A tryptophan sits on a strand of our target, an Agenet domain-containing protein from Pentapetalae, in a site it shares with other aromatic rings and several acidic loops. The binder is a nanobody, and we follow it one variant at a time. Every structure and change in binding here is computed by a model, not measured.

Target: MAYRIGDQVEVCSKEDGFLGSYYEATVISQVDTNSYRVKYKELLENDKSGPLVEKVMKEEIRPMPPKITDAAFAYLDEVDAFDNDGWWVGKITGKKGSAYYVYFETTGQEIAYPLSRLKVHLDFFNGTWV

Starting nanobody: QVQLVESGGGLVQAGGSLRLSCAASGRALTLYTFGWFRQAPGKEREIVGAIDSNSGSTYYADSVRGRVTISRDYAQNTVYLQMNSLKPEDTAVYYCAAARRQPGGIPTRIDGYSYWGQGTQVTVSS

In silico complex, binder last:
Amino acid sequence: MAYRIGDQVEVCSKEDGFLGSYYEATVISQVDTNSYRVKYKELLENDKSGPLVEKVMKEEIRPMPPKITDAAFAYLDEVDAFDNDGWWVGKITGKKGSAYYVYFETTGQEIAYPLSRLKVHLDFFNGTWV
Amino acid sequence: QVQLVESGGGLVQAGGSLRLSCAASGRALTLYTFGWFRQAPGKEREIVGAIDSNSGSTYYADSVRGRVTISRDYAQNTVYLQMNSLKPEDTAVYYCAAARRQPGGIPTRIDGYSYWGQGTQVTVSS
């Protein structure tokens, strides 16, 4: 997939063999056929002087997923939770009041999040959201 | 992707102090939690402590609490382990490890860390 300057994207970690993270970014240039320079929305440079800018491979990028408004989540639904500057895949394990409990397999932790920090987990596959 | 090289190990007398360094390269420190682990002969590798390099939050294992401090230097892209009041039972190979900053705070288990240095030997003589 080709991206253009100004495209809003998510950067997906290649390190996560079974549970991923997604960091929002903007494409600011194409470096070569297979790589782009992006500016992260939340991640900062090492000295914290401004948004982190780095080269990423195009297979590490996906478009911003469609917004699904008024979502409600059921037990064991996969969700993305916004935490530590990015979206992290987890599973719904409960609800108490207005908060959902999300389980993260990589840490074995269950954390409560308001609906505003959750979104439907979607995979980008062959140009299609599934 | 991030490479980790430990240094600063050596021989020290009981009651002494030692500072280990973990030089990181290839990526900014703020992307990671860094853990210090150690492995004594015939024992399993165990956590000593860890730092979320972005927030500065730390974790220390009970066996070393009050005797160690983990810090970082963004300019040198380095994480430090300061060890004081050393005991012979602190003799081990010490490893620096890194993990992406994940929900749920600092990982305390070995399988929560993806990148590892080669280790540096610390020997505490009685």

Numbering runs sequentially along each chain, with no antibody scheme, which makes that tryptophan W88. All mutations are in the binder.

Q: Would N to Q at position 54, with P to D at position 103, tighten or loosen the starting design's grip?

A: Loosen it greatly, the model predicts. Originally, N54 in CDR2 makes a backbone hydrogen bond to target K48, and P103 in CDR3 rests against target D83, W88 and F104. The variant cannot be placed reliably, so its contacts are unknown. Aspartate may be unwelcome beside an acid and aromatic rings, but neither mutation is tested alone.

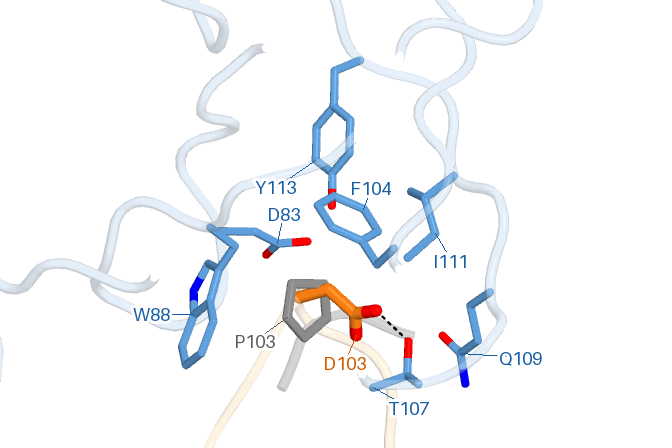
P to D at position 103, with the old side chain gray, the new one orange, and target residues including D83, W88 and F104 blue. Throughout, dashed lines are the polar contacts of just the one model drawn; only those that persist from model to model count as bonds in the text.

Q: How does A to T at position 28 stack up against the starting design?

A: Roughly level in predicted binding. This CDR1 alanine touches target N46. Threonine adds hydrogen bonds to N46 and reaches target L52, yet those contacts bring no clear benefit. The alanine stays.

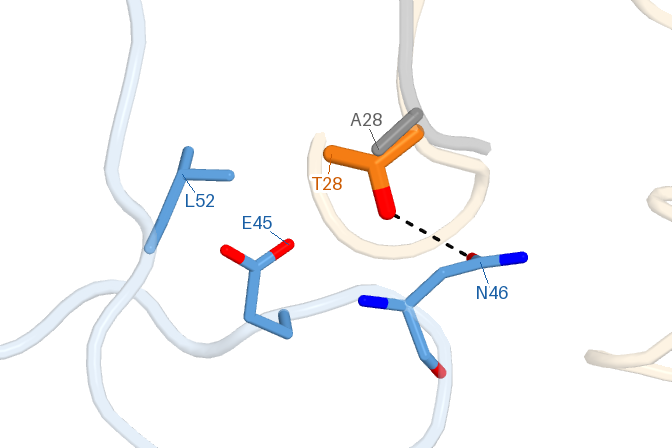
A to T at position 28, beside target E45, N46 and L52.

Q: Take R to N at position 100, P to V at position 107 and Y to T at position 115. Does this variant bind more poorly than the start?

A: No, it is predicted to bind more strongly, and all three CDR3 mutations carry forward. R100 forms a salt bridge with target E15 and hydrogen bonds to S13 and Y23. The shorter N100 instead bonds to the backbone of target G17 and nestles against F18 and W88, suggesting that a compact amide suits this aromatic patch. T115 gives up the tyrosine's contacts with target E15, and position 107 has no lasting contact either way. The credit belongs to the set.

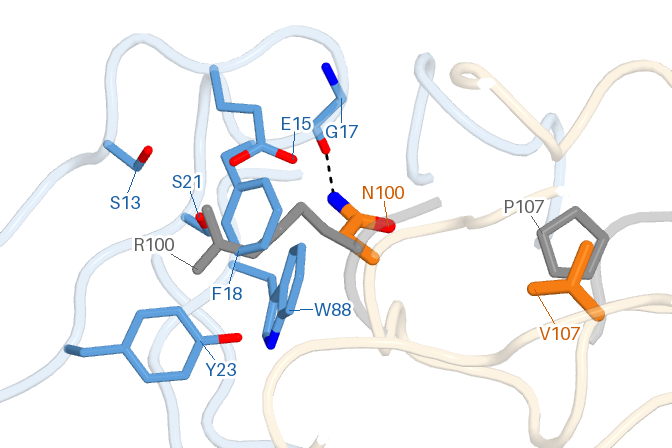
R to N at position 100 and P to V at position 107, with target E15, G17, F18, Y23 and W88.

Q: Would Q to Y at position 102, with S to A at position 114, tighten or loosen the grip?

A: Tighten it, by prediction, making this the best design so far. Like the glutamine, Y102 lies against target W88 and T107 and makes a backbone hydrogen bond to N84. It also bonds to the backbone of target G17, so it plausibly combines aromatic packing with a well-placed hydroxyl. Further along CDR3, A114 still touches target D16 but loses the serine's hydrogen bond.

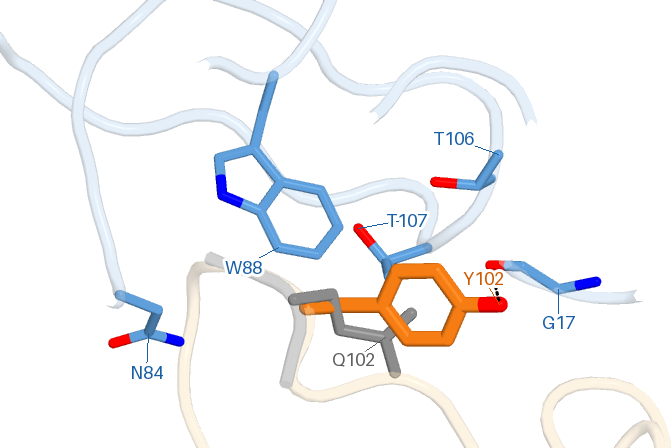
Q to Y at position 102, with target G17, N84, W88 and T107.

Q: How does N to R at position 54 compare with the best design so far?

A: Ahead of it in modelled binding, so R54 is kept. Arginine preserves the backbone hydrogen bond to target K48, leans on L44 and forms a salt bridge with D85. Its length and positive charge probably let CDR2 reach that acidic loop.

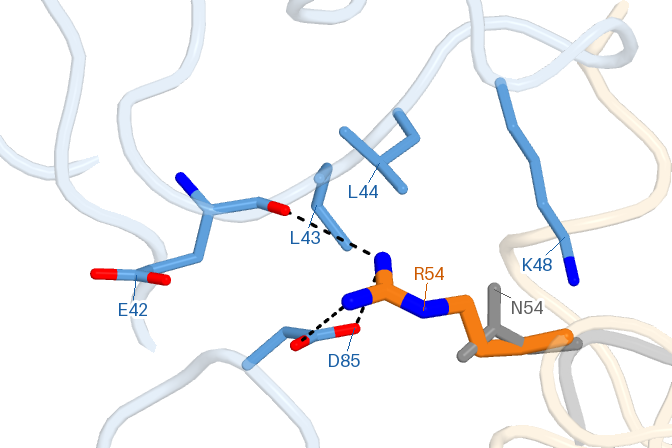
N to R at position 54, with target L44, K48 and D85.

Q: Consider R to N at position 54, R to L at position 101 and A to L at position 114. Is binding weaker than in the best design so far?

A: Yes, it is computed to be much weaker. R54 and the CDR3 residue R101 both pair with target D85, and their neutral replacements lose those salt bridges. L114 gains contact with target F18, apparently too little to compensate.

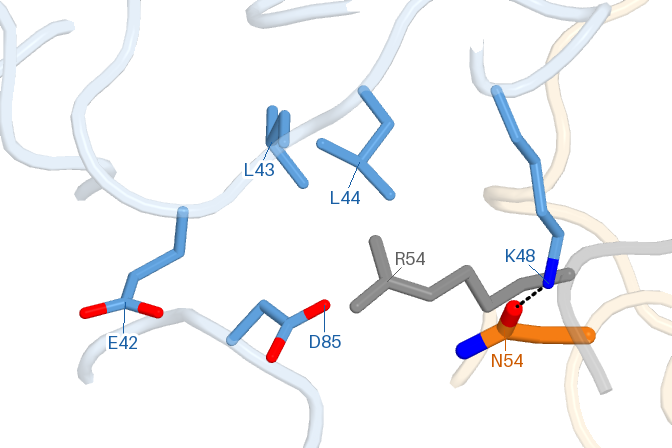
R to N at position 54, with target L44, K48 and D85.

Q: Would R to Y at position 101, alone, strengthen or weaken the hold?

A: Weaken it sharply, the model says. Tyrosine keeps the packing and backbone hydrogen bond with target N84 but loses the salt bridge to D85. Positive charge seems to matter here even with binder R54 present.

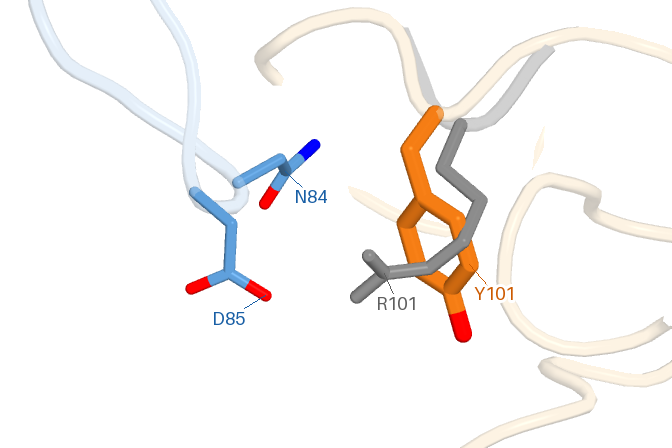
R to Y at position 101, beside target N84 and D85.

Q: How does T to S at position 30, with Y to Q at position 102, stack up?

A: Far behind the best design so far in predicted binding. In CDR1, S30 keeps the threonine's hydrogen bond to the backbone of target L44 and adds a backbone bond to N46. Q102 still touches target W88 and T107 but loses the bond to G17. Removing the tyrosine is the likelier cause, though this pairing cannot prove it.

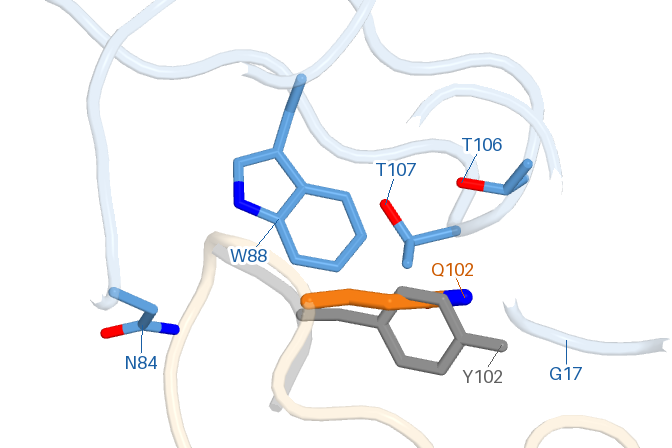
Y to Q at position 102, with target G17, N84, W88 and T107.

Q: With R to N at position 54 and N to R at position 100, does binding fall below the best design so far?

A: Yes, far below, according to the model. N54 lets go of target L44 and D85. R100 regains its salt bridge with target E15 but gives up the asparagine's contacts with G17, F18 and S21. Either reversal could contribute.

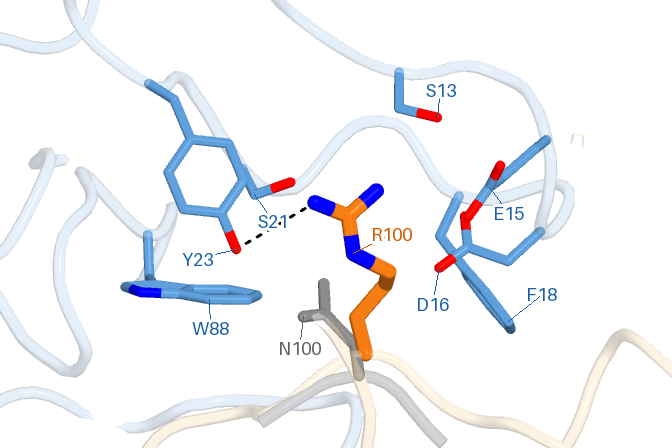
N to R at position 100, with target E15, F18, S21, Y23 and W88.

Q: Would N to R at position 100, by itself, tighten or loosen the grip?

A: Loosen it substantially, by prediction. Arginine now pairs with target D16 and still reaches Y23 and W88, but the contacts with G17, F18 and S21 vanish again. Binder Y32 also loses its hold on target E15 and F18. A close fit appears to be worth more here than a salt bridge.

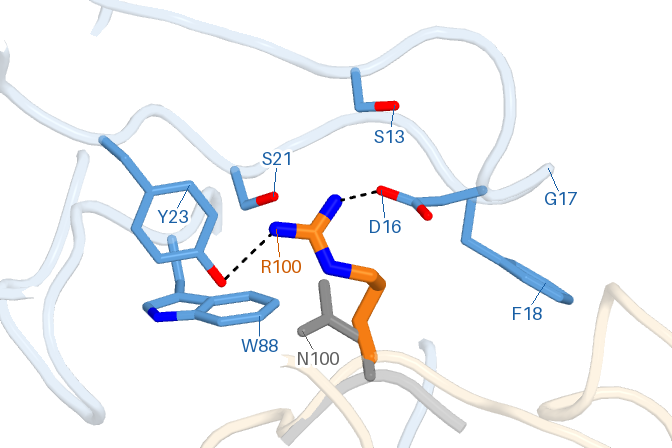
N to R at position 100, with target D16, G17, F18, Y23 and W88.

Q: Where does N to R at position 100, with Y to Q at position 102, stand against the best design so far?

A: A long way behind in computed binding. R100 pairs with target E15 and brushes G17 and F18, but neither new residue hydrogen bonds to the G17 backbone. Merely touching that loop may be a poor substitute for bonding to it.

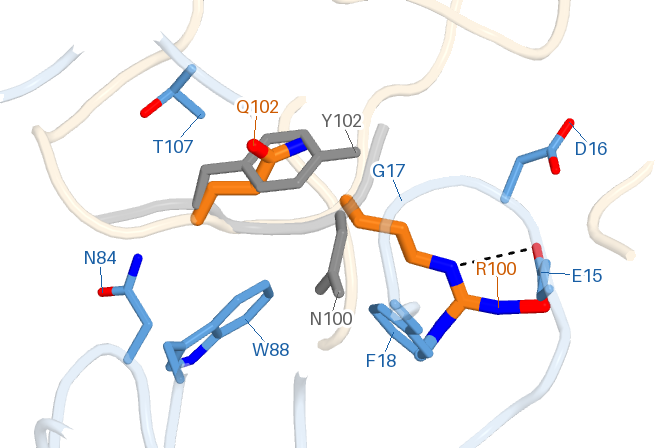
N to R at position 100 and Y to Q at position 102, with target E15, G17, F18 and W88.

Q: Take L to Y at position 29, P to S at position 103 and G to R at position 104. Is this a poorer binder than the best design so far?

A: Yes, it is predicted to be far poorer. Beforehand, L29 holds target N46, P103 sits against target D83, W88 and F104, and G104 grazes target Q109 and I111. The model finds no trustworthy arrangement for the variant, so contacts cannot explain the result. Replacing neighbouring proline and glycine residues could well reshape CDR3.

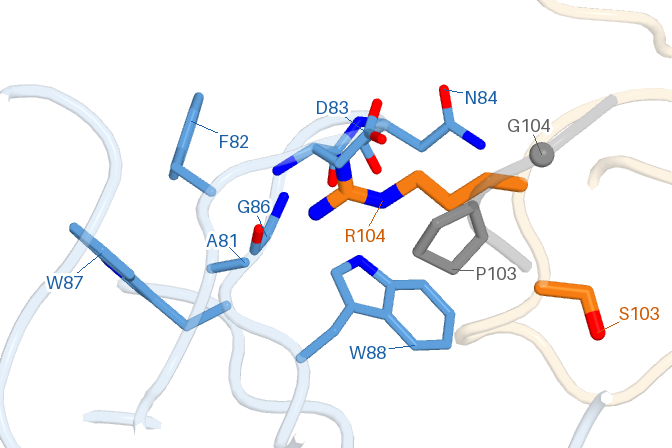
P to S at position 103 and G to R at position 104, overlaid on the earlier design's pose near target D83, N84 and W88.

Q: Would N to S at position 100, with P to Y at position 103, firm up or slacken the grip?

A: Slacken it greatly, the model predicts. S100 retains target G17 and F18 but loses S21, Y23 and W88. Y103 keeps the proline's partners and adds target T107, Q109 and I111. That broader contact does not rescue the variant: serine may be too short, proline's rigidity may be missed, or both.

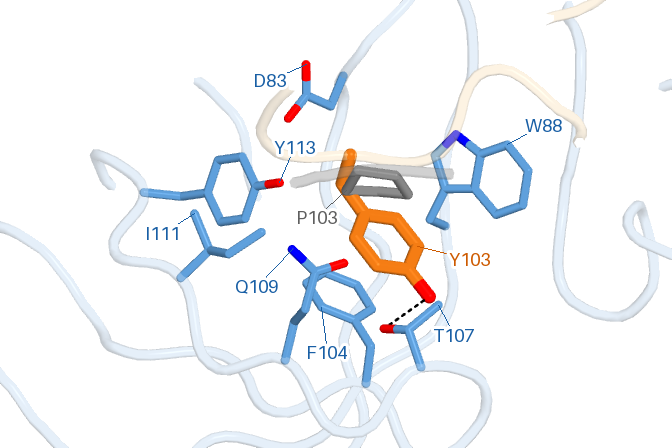
P to Y at position 103, with target D83, W88, F104, T107, Q109 and I111.

Q: How does A to T at position 28, with R to W at position 101, measure up?

A: Far behind the best design so far in expected binding. The modelled complex is too uncertain to read. A28 only skims target N46 and L52, and threonine made little difference there earlier. Suspicion therefore falls on W101, which cannot replace arginine's salt bridge to target D85.

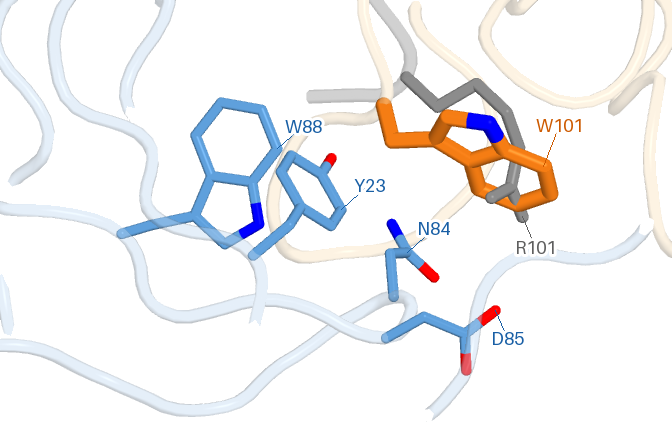
R to W at position 101, with target Y23, N84, D85 and W88.

Q: Does L to Y at position 31 leave binding weaker than in the best design so far?

A: Yes, much weaker in the prediction. This CDR1 leucine fits against target L43 and L52, while tyrosine keeps only L43. Nearby, binder R27 and Y32 lose contacts with target E15, although R27 finds target E60. The larger ring probably shifts the loop.

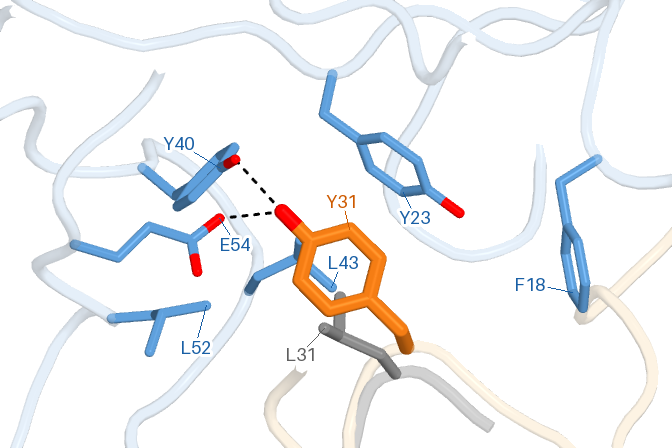
L to Y at position 31, with target F18, Y23, Y40, L43 and L52.

The best design overall is the one completed by N to R at position 54. It also carries N100, Y102, V107, A114 and T115, and is predicted to bind far better than the start, with a confidently modelled interface.

Final nanobody: QVQLVESGGGLVQAGGSLRLSCAASGRALTLYTFGWFRQAPGKEREIVGAIDSRSGSTYYADSVRGRVTISRDYAQNTVYLQMNSLKPEDTAVYYCAAANRYPGGIVTRIDGYATWGQGTQVTVSS

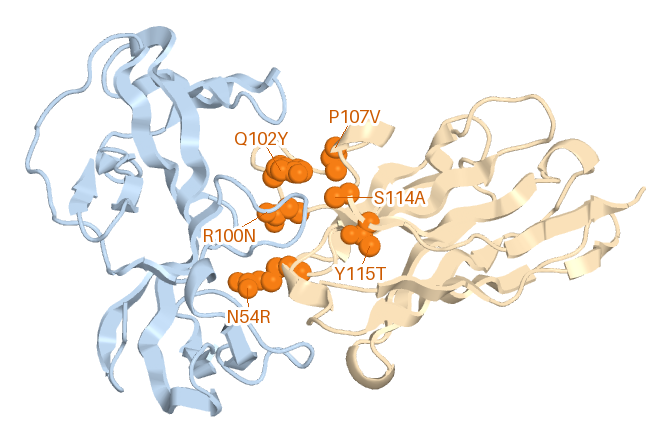
The final complex, with the target pale blue, the binder pale orange, and side chains that differ from the start as orange spheres.

So what does this target want? The predictions favor a CDR3 gathered around target W88: a compact asparagine at 100 and a tyrosine at 102, both bonding to the backbone of target G17, followed by proline at 103. They favor arginines at 54 and 101 to meet target D85, and leucine at 31 against target L43 and L52. Binder R27 and Y32 support these at target E15, as do binder L29, Y74 and N77 at target N46.

The predictions argue against arginine at 100, uncharged replacements at 54 or 101, and a bulky tyrosine at 31. Replacing Y102 or P103 also looks risky, though those positions only ever change alongside others.